Nanobody variants against myelin P2 protein

A phenylalanine on a loop, near a helical stretch of leucines and lysine, marked this site on myelin P2, a lipid-binding protein of peripheral nerve myelin. The binder was a nanobody. All structures and outcomes here were computed, and none was checked by experiment.

Target sequence: MSNKFLGTWKLISSEHFDDYMKALGVGLATRKLGNLAKPTVIISKKGDYITIRTESTFKNTEISFKLGQEFEETTADNRKTKSVVTLERGSLNQVQKWDGKETSIKRKLVDGKMVVECVMKGVTCTRIYEKV

Starting nanobody: EVQLVESGGGLVQPGGSLRLSCAASGFLSSLPVVGWFRQAPGQEREFVALILIKDGRTDYSDSARGRFTISRDNAKNTVYLQMNSLKPEDTGVYFCAALLKFDFFKNIKFDYWGQGTQVTVSS

Residues are numbered sequentially along each chain, without an antibody numbering scheme. The starting nanobody served as the first working design, meaning the best so far, on which the next edits were made.

1. R57W replaced a CDR2 arginine that lay against target L36 and hydrogen-bonded to its backbone, close to the like charge of target K38. The edit weakened predicted affinity and was dropped. No reliable pose emerged. Tryptophan probably could not reproduce the hydrogen bond made by the long, flexible arginine.

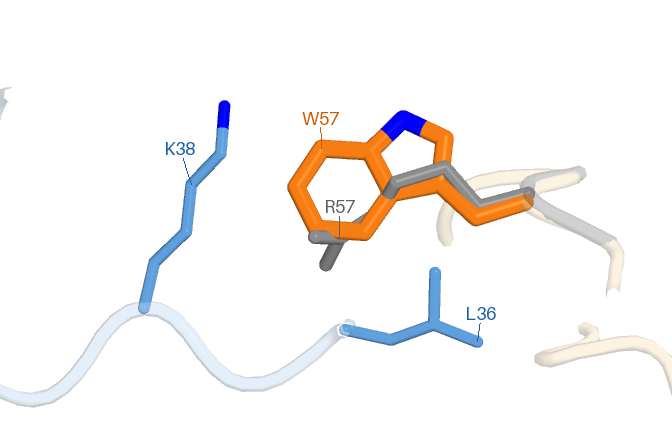
R57W laid onto the earlier pose near target L36 and K38, with the old side chain gray, the new one orange and target residues blue. Only one of the repeated predictions is pictured each time, with dashes for its possible hydrogen bonds; the text counts only contacts that most of the models share.

2. D59Y removed a CDR2 aspartate that packed and formed a salt bridge with target K32. Predicted binding trailed that of the working design, and the variant could not be placed with confidence. The ring may have been too bulky for this spot beside the target helix.

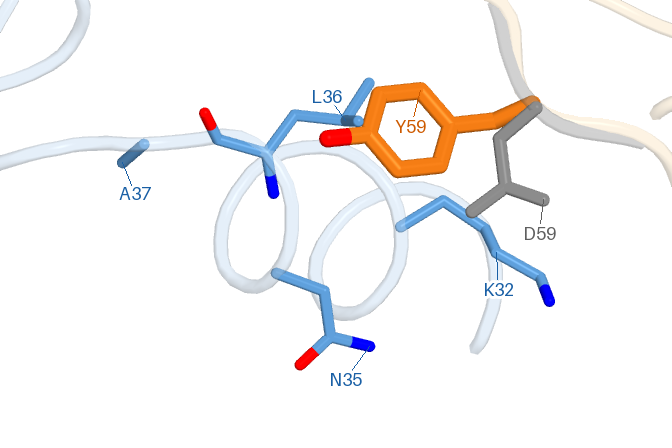
D59Y laid onto the earlier pose, with target K32, N35, L36 and A37.

3. R57M and F102M changed the arginine at target L36 and a CDR3 ring resting on target F58. Judged against the working design, the modelled hold was looser. The pose was uncertain. Methionine cannot donate arginine's hydrogen bond or offer a flat aromatic face, so either edit could have been responsible.

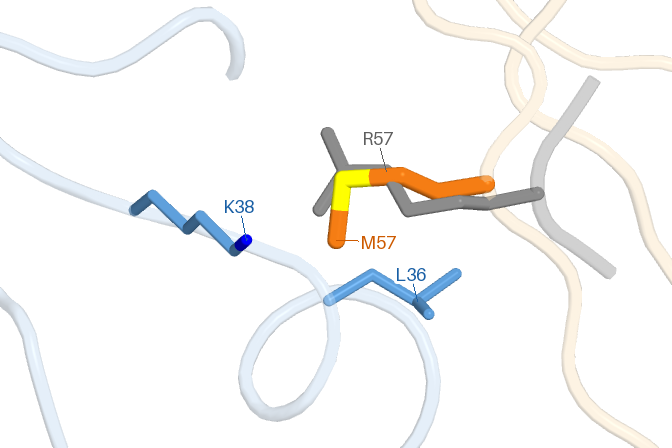
R57M beside target L36 and K38.

4. D103W and K106H altered CDR3, where the aspartate had paired with target K59 and the lysine had only grazed target T30 and D77. The edits left predicted affinity about as it was and were not kept. W103 found no lasting contact. H106 packed against target G25, V26 and D77, hydrogen-bonding to D77 and the G25 backbone. Its own backbone bonded to target G27 and T30, and that of binder I108 to T30. These gains may have offset the lost salt bridge.

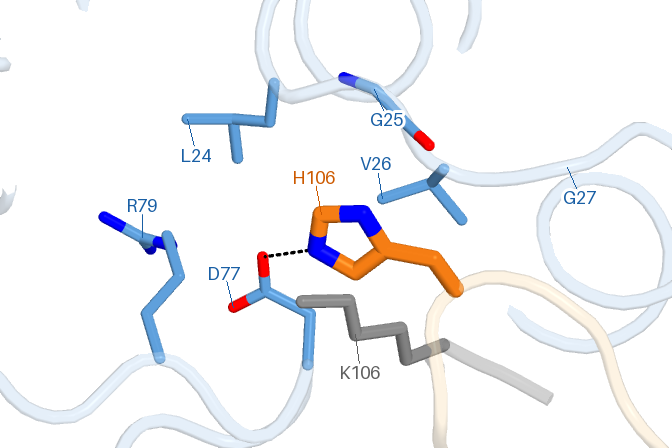
K106H among target L24, G25, V26, G27, D77 and R79.

5. R57Y and K106V replaced the arginine bonded to target L36 and the lysine brushing target T30 and D77. Computed binding fell below that of the working design. There was no dependable pose to inspect. Loss of the arginine's hydrogen bond was a plausible cause, though the valine's share was unknown.

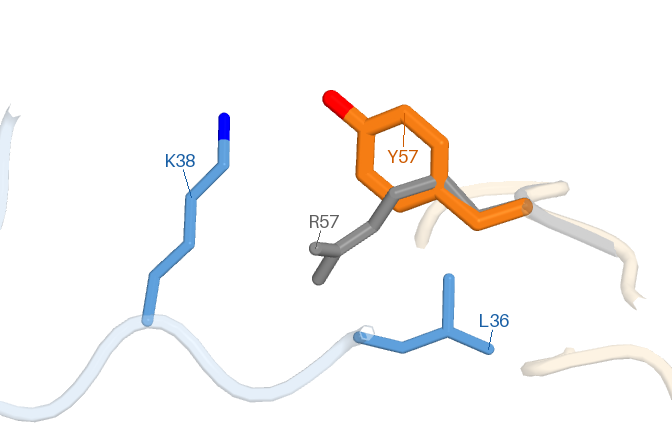
R57Y laid onto the earlier pose, with target L36 and K38.

6. F104G and F105G removed neighbouring CDR3 rings, the first lying on target T30, L33 and F58, the second on target T30, G34, A76 and D77. The predicted hold was far firmer, and this became the working design. The glycines only skimmed the target, but binder F102 now reached target T30, while binder K106 packed against target G25 and made a backbone hydrogen bond with G27. Less bulk, or glycine's backbone freedom, probably let the rest of the loop settle better. Neither edit was tested alone.

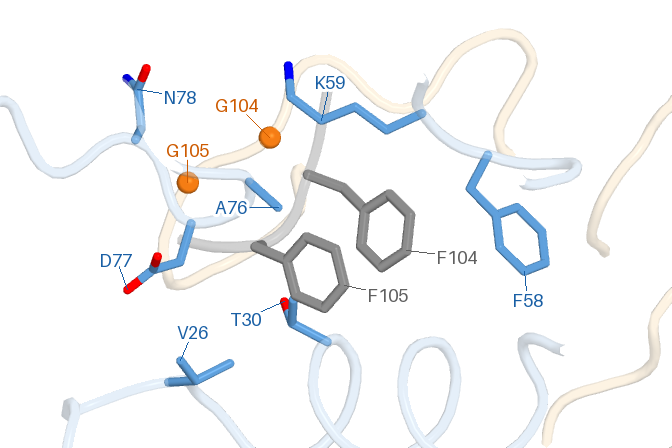
F104G and F105G with target V26, T30, F58, K59, A76, D77 and N78.

7. D59E lengthened the acid paired with target K32, and G105V added a branched side chain where glycine had skimmed target T30, A76, D77 and N78. The pair lowered predicted affinity and was set aside. E59 kept the salt bridge and also reached target L36, while V105 made only glancing contact. Binder K106 lost its salt bridge to target D77 and packed against R79. Valine may have disturbed the loop, although the larger acid could also have contributed.

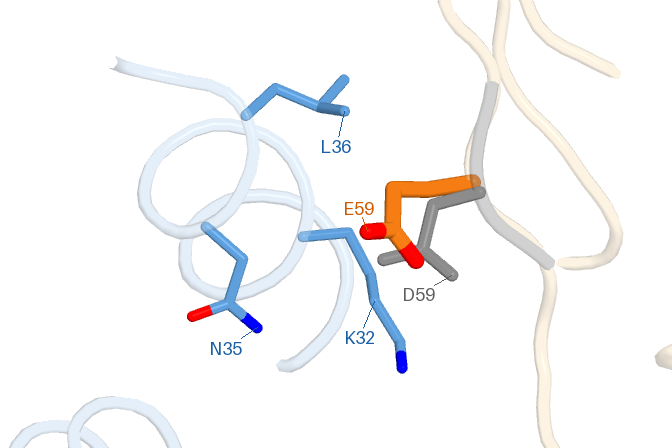
D59E beside target K32, N35 and L36.

8. F102I and I108N changed hydrophobic CDR3 residues. F102 had touched target T30, F58 and K59, and I108 had covered target A29, T30 and L33, with a backbone hydrogen bond to T30. Predicted binding fell far behind that of the working design, with no trustworthy pose. A polar amide likely suited this largely nonpolar helix face poorly, and losing the ring may have added to the cost.

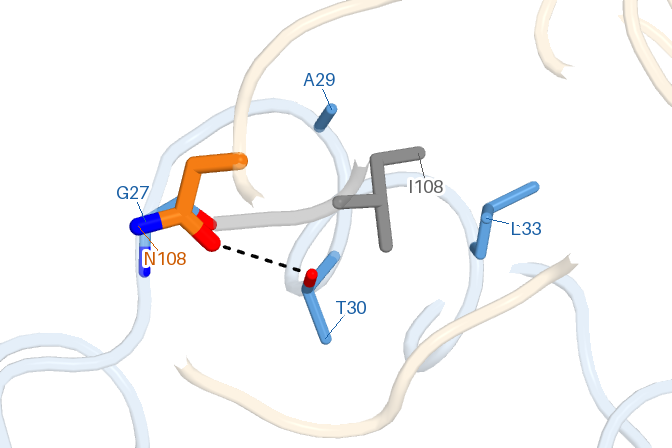
I108N with target G27, A29, T30 and L33.

9. R57M and I108L replaced the arginine at target L36 and the isoleucine over target A29, T30 and L33. Compared with the working design, the modelled grip was far looser. The complex had no well-defined arrangement. Leucine preserved hydrophobicity, so its different branching, the missing arginine hydrogen bond, or both may have mattered.

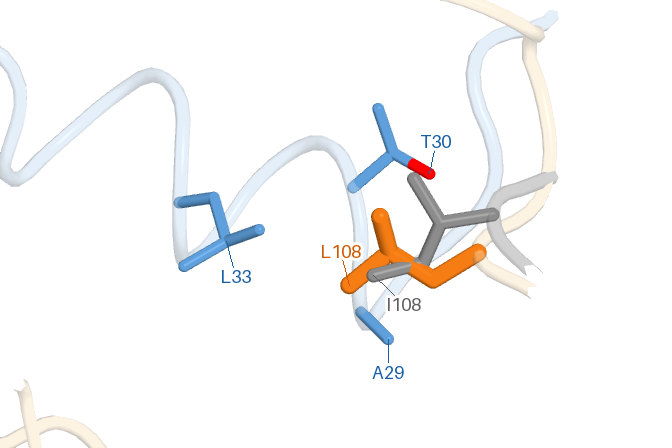
I108L with target A29, T30 and L33.

10. R57K shortened the basic residue at target L36, and K106E reversed a CDR3 charge. In the working design, K106 lay along target G25 and V26, hydrogen-bonded to L24, G27 and T30, and formed a salt bridge with D77 near R79. The edits sharply weakened predicted affinity and left no reliable pose. Glutamate was probably repelled by target D77, and lysine may have been a poor substitute for arginine despite its matching charge.

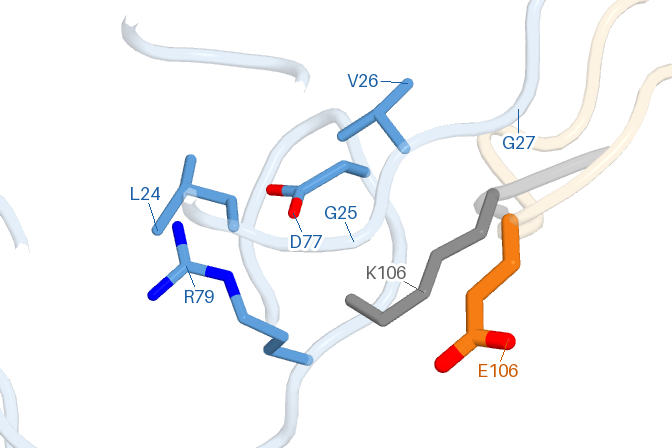
K106E among target L24, G25, V26, G27, D77 and R79.

11. L50D and T58Y altered CDR2, where the leucine had packed against target L33 and the threonine had just reached target L36. Expected binding trailed that of the working design by a wide margin, and the nanobody's placement was uncertain. Burying a charge against a leucine was a likely penalty, but the tyrosine's bulk could not be ruled out.

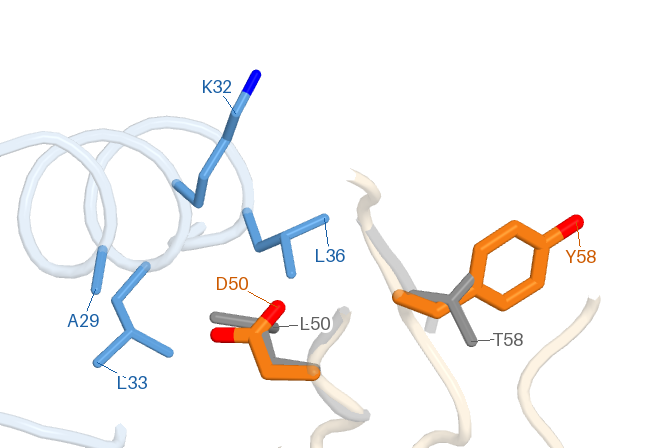
L50D and T58Y laid onto the earlier pose, with target A29, K32, L33 and L36.

12. T58S and D59S trimmed the threonine grazing target L36 and the aspartate paired with target K32. Judged against the working design, the predicted hold was firmer, and both serines were carried forward. S58 still only grazed L36. S59 gave up the salt bridge but packed against both K32 and L36. A small side chain may have fitted this helix better, and exposed salt bridges often contribute little, though the edits were not separated.

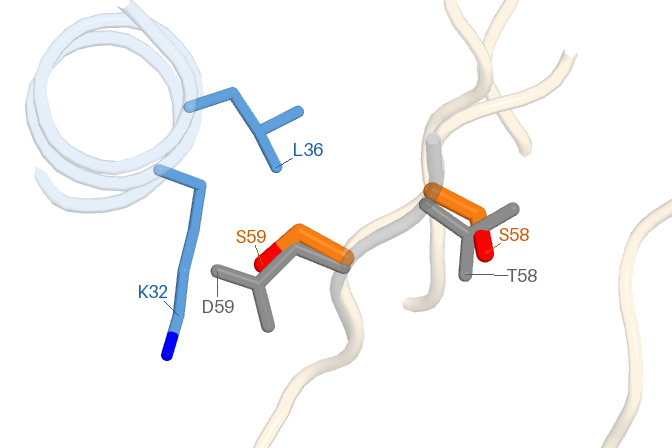
T58S and D59S beside target K32 and L36.

13. K106T shortened the lysine that ran past target G25 and V26 to pair with D77. The edit reduced predicted affinity, so the lysine stayed. Threonine retained the backbone hydrogen bonds to target G27 and T30 and the contact with G25, but lost V26 and the salt bridge. This suggested that reaching D77 mattered, as histidine had also done in design 4.

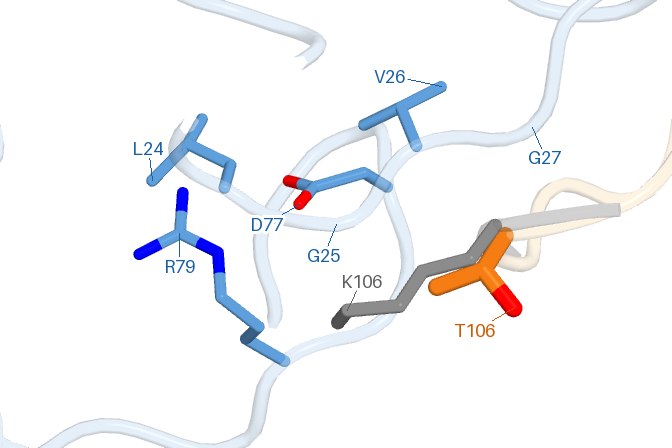
K106T among target L24, G25, V26, G27, D77 and R79.

14. L52A cut back a CDR2 leucine touching target L36 and F58, and L99V shortened a CDR3 leucine at the edge of target L33. Modelled binding was far below that of the working design. A52 kept only F58, V99 had no persistent contact, and binder K106 lost its salt bridge to target D77. Thinner hydrophobic packing probably contributed, perhaps along with a shift in CDR3.

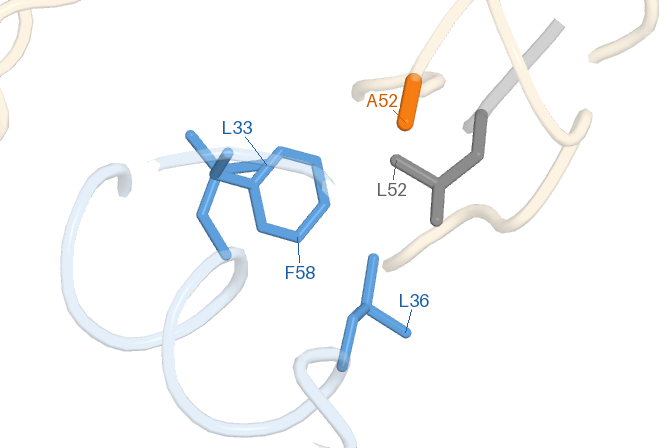
L52A with target L33, L36 and F58.

15. P32L replaced a CDR1 proline that had no stable contact with the target. The computed hold was firmer than the working design's, and the edit was kept. Leucine packed against target F58, and binder G105 gained a backbone hydrogen bond with target A76. Binder R57 no longer lay close to target K38, and binder F102 lost contact with target K59. The added nonpolar contact likely helped, possibly together with these adjustments.

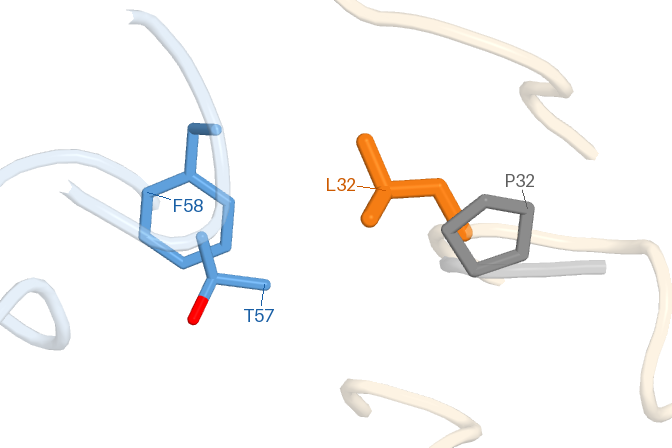
P32L beside target T57 and F58.

16. F102W enlarged the CDR3 ring that now rested on target T30 and L33. The edit weakened predicted affinity and was not adopted. Tryptophan kept those contacts and added target F58, while binder V33 met target L33 and the backbone of binder D103 bonded to target N78. However, the bond between binder G105 and target A76 disappeared. The larger ring may have displaced the loop, but the contacts alone did not explain the result.

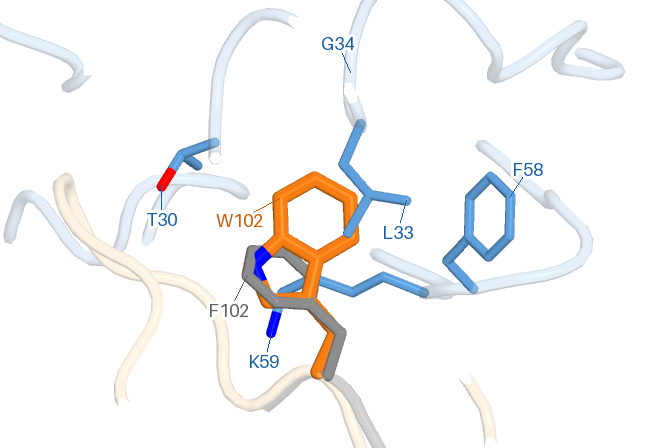
F102W with target T30, L33, G34, F58 and K59.

The best design overall was design 15, which carried P32L, T58S, D59S, F104G and F105G. Its interface was modelled with confidence, and its predicted binding was far better than the starting nanobody's.

Final sequence: EVQLVESGGGLVQPGGSLRLSCAASGFLSSLLVVGWFRQAPGQEREFVALILIKDGRSSYSDSARGRFTISRDNAKNTVYLQMNSLKPEDTGVYFCAALLKFDGGKNIKFDYWGQGTQVTVSS

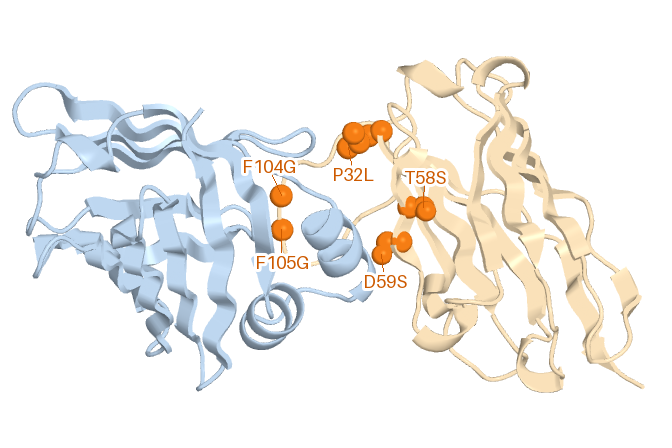
The final complex, with the target pale blue, the binder pale orange and side chains that differ from the start shown as orange spheres.

The predictions favored hydrophobic cover over the target's helix and its loop phenylalanine. Binder F47 lay on target L28, A29 and K32, binder F102 and I108 on target T30 and L33, binder L52 across target L36 and F58, and binder L32 on target F58. Around this core, they favored long hydrogen-bond donors: arginine at binder position 57 for the backbone of target L36, and lysine at 106 for target D77 and the backbone of L24.

Elsewhere, small residues fared best. Serines at binder positions 58 and 59 outperformed the pair that supplied a salt bridge, and glycines at 104 and 105 gave the largest predicted gain despite removing aromatic contacts. The predictions disfavored tryptophan at 57 or 102, tyrosine at 59 and threonine at 106. On the less direct evidence of paired edits, they also argued against an acid at 50 or 106, a shortened side chain at 52, and replacing the isoleucine at 108.